Q: What is the target, and where does the nanobody sit on it?

A: It is a peptidase inhibitor family I36 protein from Varibaculum, possibly just one domain. The site takes in several strands and loops, including the C-terminal stretch. All structures and outcomes here come from a prediction model, and real binding may differ.

Q: Here is the target: MSTFKRLSGALAATAMLISGIVCAPAAQAAPSCSSGYVCMWNGINGTGTKFKYSSSANHTHQIHSVYFNYRKMGTKFTTERNGRGHRITSYTPSQRGFRNWDRINWKACRSHQDFKI

And the starting nanobody: QVQLVESGGGLVQAGGSLRLSCGASGTTSSIDLTGWYRQASGKQRELVASIWSDGGTNYADSVKGRFTISRDNAKNTVYLQMNSLKPEDTAVYYCKAFVNGRTILEGYWGQGTQVTVSS

Computed backbone of the complex, before any changes:
């Protein structure tokens, strides 16, 4: 043996138990956003407070990450209310999904304005 | 109100080029985004390319590297330069202008121009 390997299966078992009990990772839920919505968070990676929209709106919150999930509309994000000011970024349905925003833009957005594709 | 007129369509051999023009009139200073769309017979209309008033552009994957959208503000005209044309680019091409509204951008369509690419 090889058989001695039995070695110590005890050691392995102990390590597994400690690892499984103490270090078992909690699965981090992926950021989600319902179909027909755009979702925004004031933290990166979908952390912090979630804000969910199905239409154009003005914002007072920061945006650190976005899940764009509109199916029939695009949107633009702007530095002033009501779609005014500079365009920060925009998405169309071919660009659905999650992304973080660059830190330079985290405090910049004051509105998003939708458009039908 | 905004009115759009497309021009520059026609028949061209595969590998050739065409330049489409979308001339705008009316309250053109309010246009924030202009897009070129195409609709092949029996197919859904698809966005081909778009250009924002700040110059930002987007392209469909099927046309990247072959088509270029550009804008001449003095003429209120948006162009689609189409190079290396393929038979599958055959379609009616439409332009659409988006103007800022109160809560959404409002879209206005042109009448379309036919592009036919022969092999």
């Amino acid at each position: 043996m090889s058989t001695f390997k039995r070695l110590s299966g005890a050691l392995a078992a102990t390590a597994m138990l400690i690892s499984g009990i103490v270090c078992a990772p909690a699965a981090q839920a992926a950021p989600s956003c319902s179909s027909g919505y755009v979702c925004m968070w004031n933290g990166i990676n979908g952390t912090g407070t979630k804000f969910k929209y199905s239409s154009s709106a003005n914002h007072t919150h920061q945006i650190h990450s976005v899940y764009f999930n509109y199916r029939k509309m695009g949107t633009k994000f702007t530095t002033e209310r009501n779609g005014r000011g500079h365009r920060i970024t925009s998405y169309t349905p071919s660009q659905r999904g999650f992304r973080n925003w660059d830190r330079i833009n985290w405090k910049a957005c004051r509105s998003h304005q939708d458009f039908k594709i | 109100q905004v009115q759009l007129v497309e021009s520059g369509g026609g028949l061209v051999q595969a590998g050739g080029s065409l330049r489409l023009s979308c001339g705008a009139s009316g309250t053109t200073s309010s246009i924030d985004l202009t897009g070129w769309y195409r609709q092949a017979s029996g197919k859904q209309r698809e966005l081909v390319a778009s250009i924002w008033s700040d110059g930002g552009t987007n392209y469909a994957d099927s046309v990247k590297g072959r088509f270029t959208i550009s804008r001449d503000n003095a003429k209120n005209t948006v162009y689609l330069q189409m190079n290396s044309l393929k038979p599958e680019d055959t379609a009616v091409y439409y332009c659409k202008a988006f103007v800022n509204g109160r809560t959404i951008l409002e879209g206005y369509w042109g009448q379309g121009t036919q592009v036919t690419v022969s092999s």

Numbering each chain sequentially, how do they meet?

A: The binder's L33 in CDR1, W52 in CDR2, and F98 and L105 in CDR3 gather around target F115. Binder D32 and D54 form salt bridges with target K76 and R87, respectively, and the CDR3 backbone hydrogen-bonds to target S56, Q113 and D114.

Q: Taking that as the working design, what about D to E at position 54 with G to R at position 101?

A: Predicted binding is weaker, so neither is kept. E54 still pairs with target R87, and R101 retains the backbone bond to target Q113. However, binder I104 loses contact with target D114, and binder N100 trades its hydrogen bond with target K76 for bonds to G83 and Q113. That CDR3 rearrangement may be the cost.

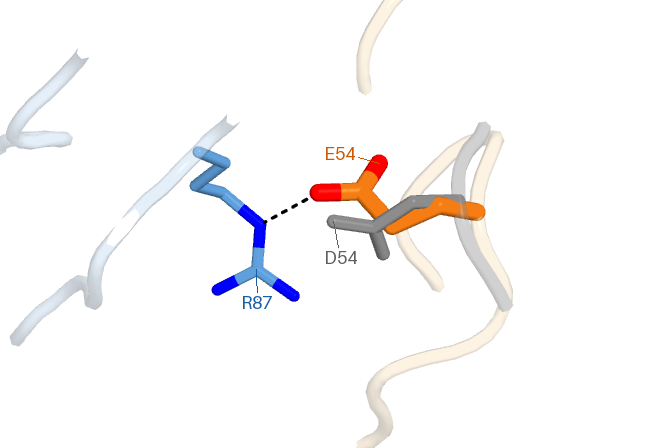
D to E at position 54 beside target R87, with the old side chain gray, the new one orange and the target blue. Each close-up shows one of several predicted models, with close polar atoms joined by dashes; some don't hold up in repeat predictions, and the text doesn't count them.

Q: How about N to F at position 100 and G to S at position 107?

A: This is expected to hurt greatly. N100 hydrogen-bonds to target K76, which a phenyl ring cannot do in the same way, while G107 has no lasting contact. The variant cannot be placed reliably on the target, so its new contacts are unknown.

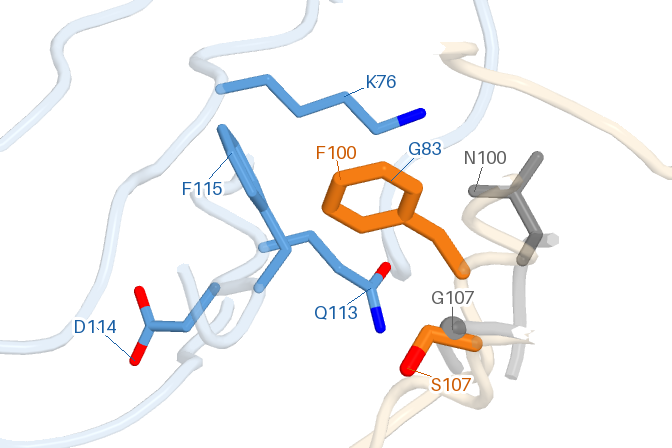
N to F at position 100 and G to S at position 107, overlaid on the earlier pose near target K76 and Q113.

Q: And K to M at position 96 with L to F at position 105?

A: Predicted binding is much weaker, with no dependable binding mode. Methionine cannot donate K96's hydrogen bond to the backbone of target K116. L105 rests against target K76, Q113 and F115 while pairing its backbone with D114, and a rigid ring may fit poorly there.

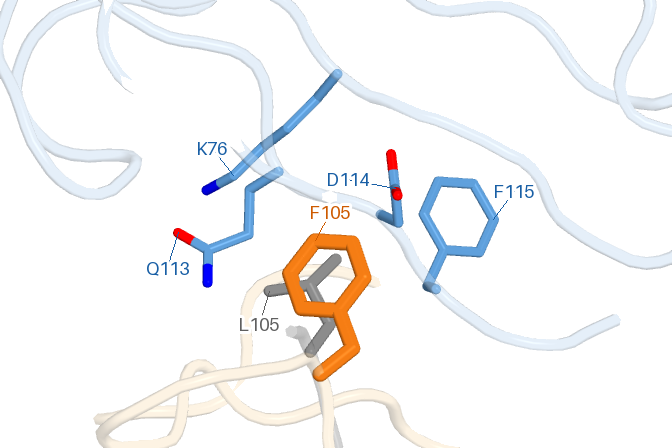
L to F at position 105, overlaid on the earlier pose with target K76, Q113, D114 and F115.

Q: What about K to G at position 96 and L to W at position 105?

A: This too is expected to be a far weaker binder, and its placement is uncertain. Glycine removes the side chain that reaches target K116, and tryptophan may crowd the space beside target F115. Either could be responsible.

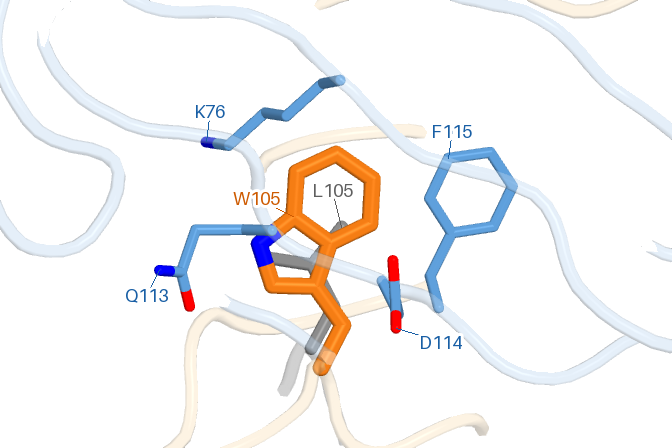
L to W at position 105, with target K76, Q113, D114 and F115.

Q: What happens with G to A at position 56 and T to D at position 103?

A: These mutations are expected to enhance affinity, and both enter the working design. The contacts do not explain why: position 56 still only grazes target R87, and position 103 keeps its backbone bond to target S56. Alanine may steady CDR2, or aspartate may suit a site rich in positive charge.

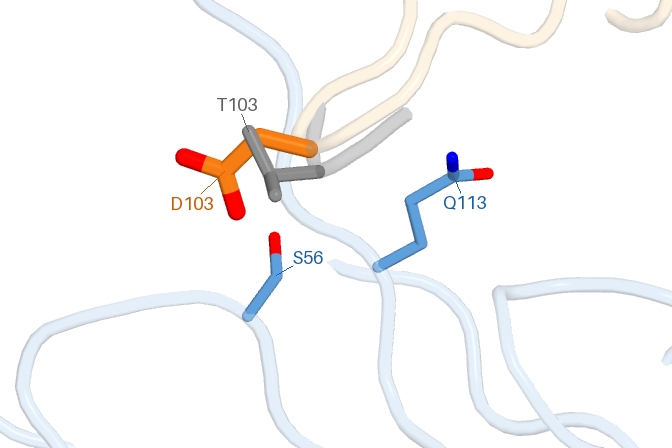
T to D at position 103, with target S56 and Q113.

Q: From there, what about D to W at position 32 and L to N at position 105?

A: Predicted binding is far weaker, and no convincing complex emerges. Tryptophan cannot replace D32's salt bridge to target K76, and asparagine puts a polar amide where leucine offers a nonpolar surface to target F115.

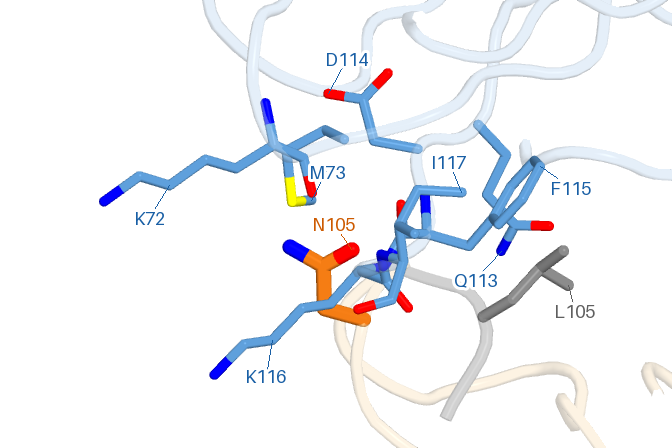
L to N at position 105, overlaid on the earlier pose near target Q113, D114 and F115.

Q: Suppose the variant has W to Y at position 52, N to K at position 58, F to D at position 98 and I to K at position 104?

A: That is expected to reduce affinity sharply, leaving the new contacts unresolved. In the working design, W52 lies against target K76, R87, S90 and F115 and hydrogen-bonds to S90. F98 meets target F115, I104 meets target D114, and N58 only skims the surface. Shrinking one ring and replacing another with a charge plausibly disrupts the hydrophobic cluster.

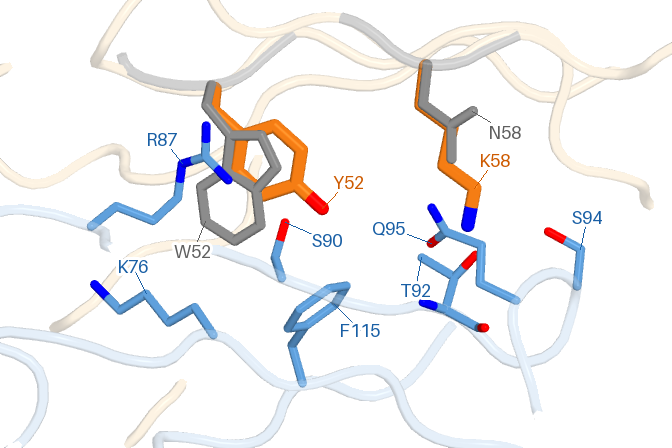
W to Y at position 52 and N to K at position 58, overlaid on the earlier pose near target S90, Q95 and F115.

Q: What of L to A at position 33, W to F at position 52, D to T at position 103 and I to Y at position 104?

A: Predicted binding is much weaker, without a trustworthy pose. Smaller residues at 33 and 52 would cover less of target F115, and phenylalanine lacks the ring NH that can bond to target S90. The two CDR3 mutations may contribute too.

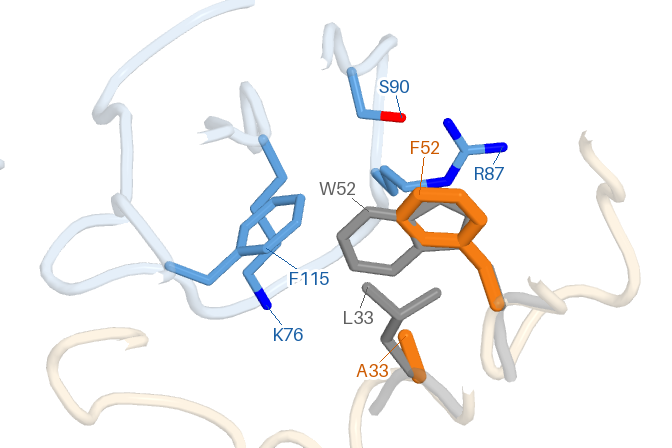
W to F at position 52 and L to A at position 33, overlaid on the earlier pose near target S90 and F115.

Q: And D to T at position 54 with D to P at position 103?

A: The pair is expected to hurt badly, and the binder's position becomes unclear. Threonine has no charge to pair with target R87. Proline restricts the backbone and removes its NH, which may disturb the bond to target S56.

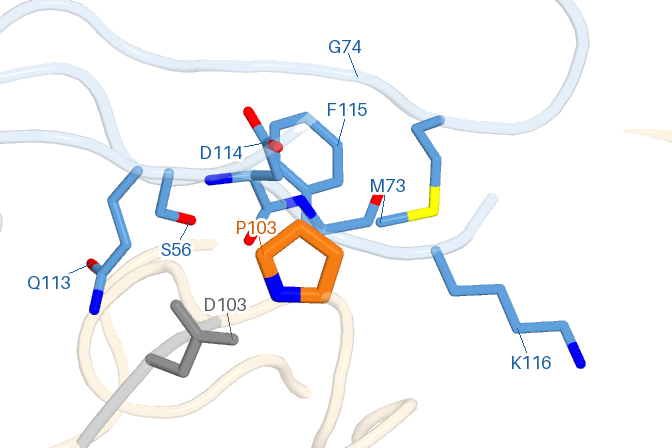
D to P at position 103, overlaid on the earlier pose near target S56, Q113 and D114.

Q: How does D to E at position 32 fare with D to F at position 103?

A: It is expected to be a weaker binder, so the working design stands. Both the salt bridge to target K76 and the backbone bond to target S56 survive, leaving no explanation in the contacts. Losing the negative charge at 103 is one possibility.

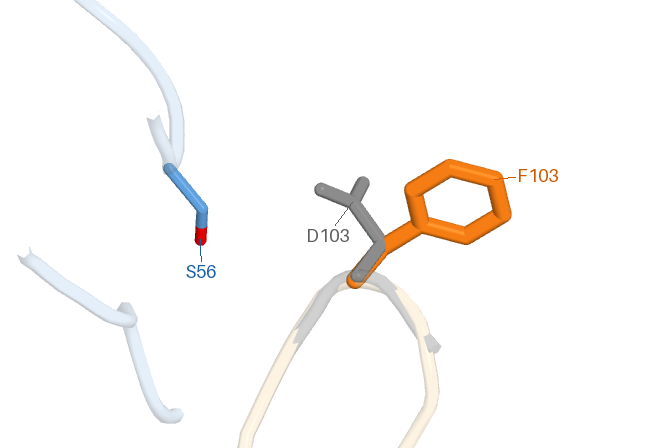
D to F at position 103, with target S56.

Q: What about L to F at position 33, W to F at position 52, A to F at position 56 and I to L at position 104?

A: Predicted binding is far weaker, with no settled arrangement. All the replacements are hydrophobic, which suggests that shape matters around target F115 and D114, or that W52's bond to target S90 is missed.

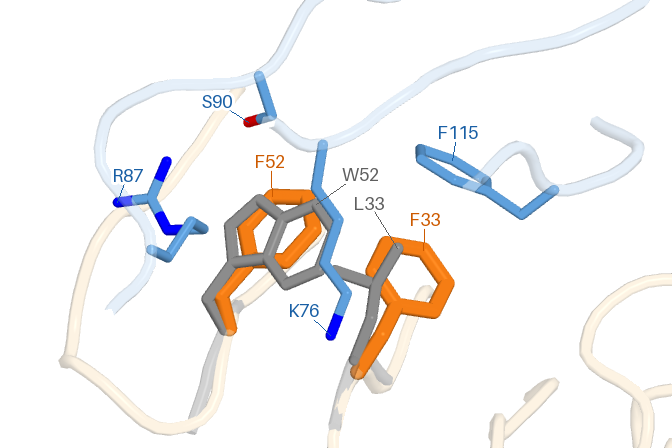
W to F at position 52 and L to F at position 33, overlaid on the earlier pose near target S90 and F115.

Q: And L to Y at position 33 with F to W at position 98?

A: This is expected to reduce affinity greatly. Both original residues touch target F115, so enlarging them together may overfill that space, though the modelled complex is too uncertain to show it.

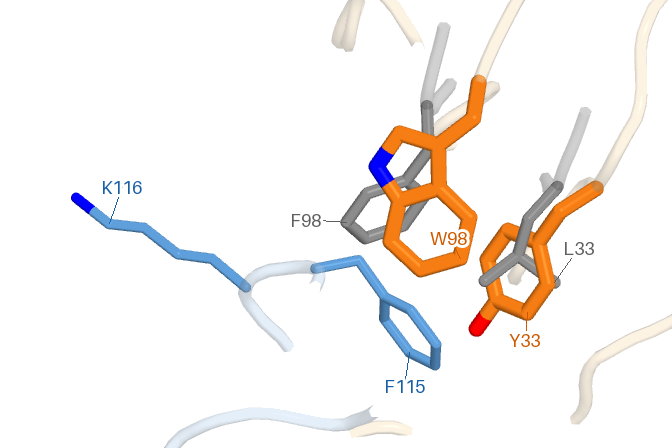
F to W at position 98 and L to Y at position 33, with target F115 and K116.

Q: What about F to W at position 98, V to A at position 99, N to R at position 100 and G to S at position 107?

A: Predicted binding is stronger, and the working design takes all four. W98 keeps the contact with target F115 and adds a hydrogen bond to the backbone of target K116, which phenylalanine cannot offer. S107 now brushes that same lysine, while position 99 still has no stable contact. Binder I104 gains target M73, and binder L105 loses target K76.

N100, which by this stage touches target R84 and bonds to Q113, becomes an arginine close to R84's like charge, a possible drawback. W98's new bond is a plausible source of the gain, but it is not isolated. Its acceptance here does point to Y33, alone or paired with W98, as the previous variant's problem.

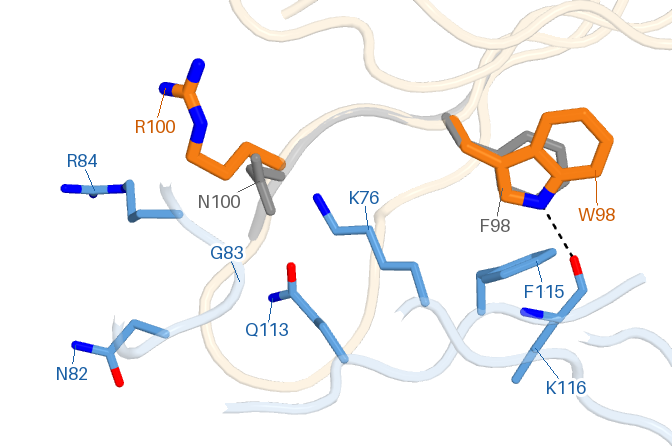
N to R at position 100 and F to W at position 98, near target R84, Q113, F115 and K116.

Q: What comes of D to E at position 32 with R to V at position 102?

A: This is expected to help, and both are carried forward. The contacts look the same: E32 pairs with target K76, and position 102 lightly touches target Q113. Removing an arginine may ease repulsion from this basic site. Since E32 appears in both a gain and a loss, its own effect is unclear.

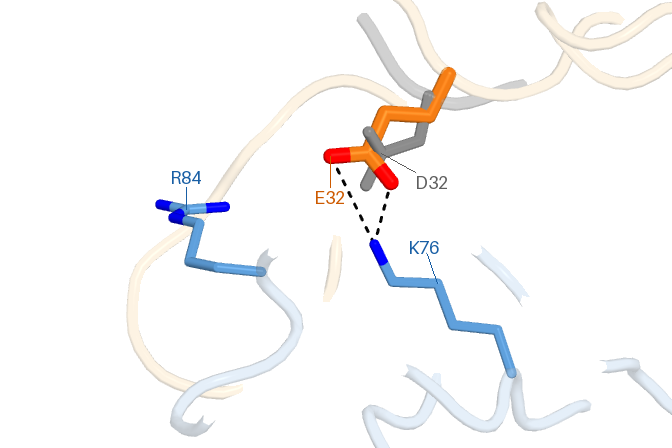
D to E at position 32, with target K76 and R84.

Q: How about D to R at position 54 and R to S at position 100?

A: The variant is expected to be a much weaker binder. It docks differently, with R54 lying against the target's I104 and the salt bridge to target R87 gone. S100 avoids the like-charge pairing with target R84 but finds no lasting partner. The charge reversal at 54 seems the likelier cause.

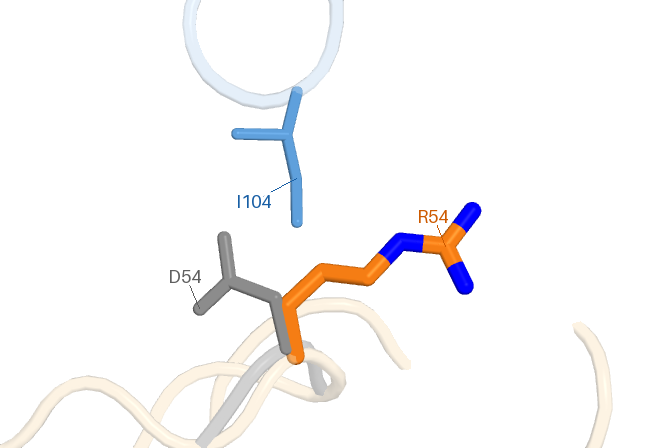
D to R at position 54 beside target I104, with the old binder overlaid on the new pose.

Q: And D to N at position 54, N to L at position 58, K to L at position 96 and D to E at position 103?

A: Predicted binding is far weaker, with no reliable placement, and none is kept. The variant gives up the charge facing target R87 and the amine that bonds to target K116. N58 is peripheral, and D103 binds target S56 and Q113 through its backbone, so positions 54 and 96 are the more obvious suspects.

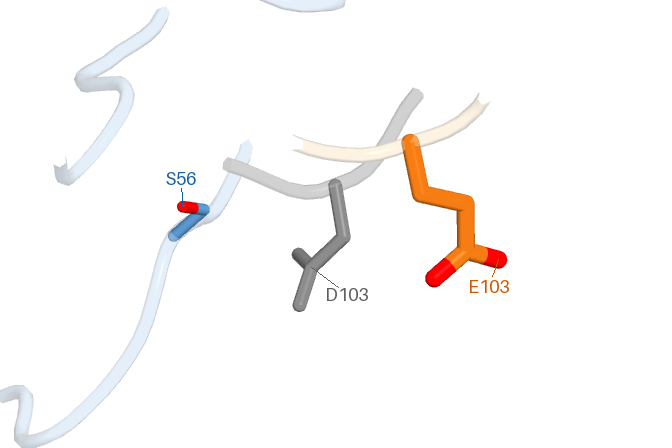
D to E at position 103, overlaid on the earlier pose with target S56.

Q: Which design comes out best overall?

A: It is this one: QVQLVESGGGLVQAGGSLRLSCGASGTTSSIELTGWYRQASGKQRELVASIWSDGATNYADSVKGRFTISRDNAKNTVYLQMNSLKPEDTAVYYCKAWARGVDILESYWGQGTQVTVSS

It differs from the start in carrying E32, A56, W98, A99, R100, V102, D103 and S107. It is expected to be a far stronger binder, and its interface is predicted with confidence.

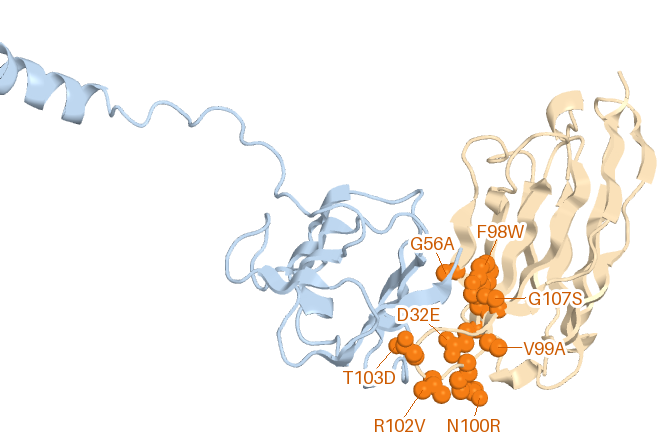
The whole final complex, with the target pale blue, the binder pale orange and the mutated side chains as orange spheres.

Q: So what does this target want from a binder?

A: The predictions favor a fitted hydrophobic cluster around target F115, with binder leucines at 33 and 105 and tryptophans at 52 and 98, whose rings can both pack and donate hydrogen bonds. They favor an acid at 32 for target K76, aspartate at 54 for target R87, and lysine at 96 for the backbone of target K116. The binder's backbone at 101, 103 and 105 should stay free to bond with target S56, Q113 and D114, and less positive charge at 102 and more negative charge at 103 may help.

They disfavor variants that remove or reverse the salt-bridging charges, replace K96, resize the residues at 33, 52 or 105, make the cluster polar, or put proline at 103. Because the mutations all come in combinations, each single-position preference remains an inference.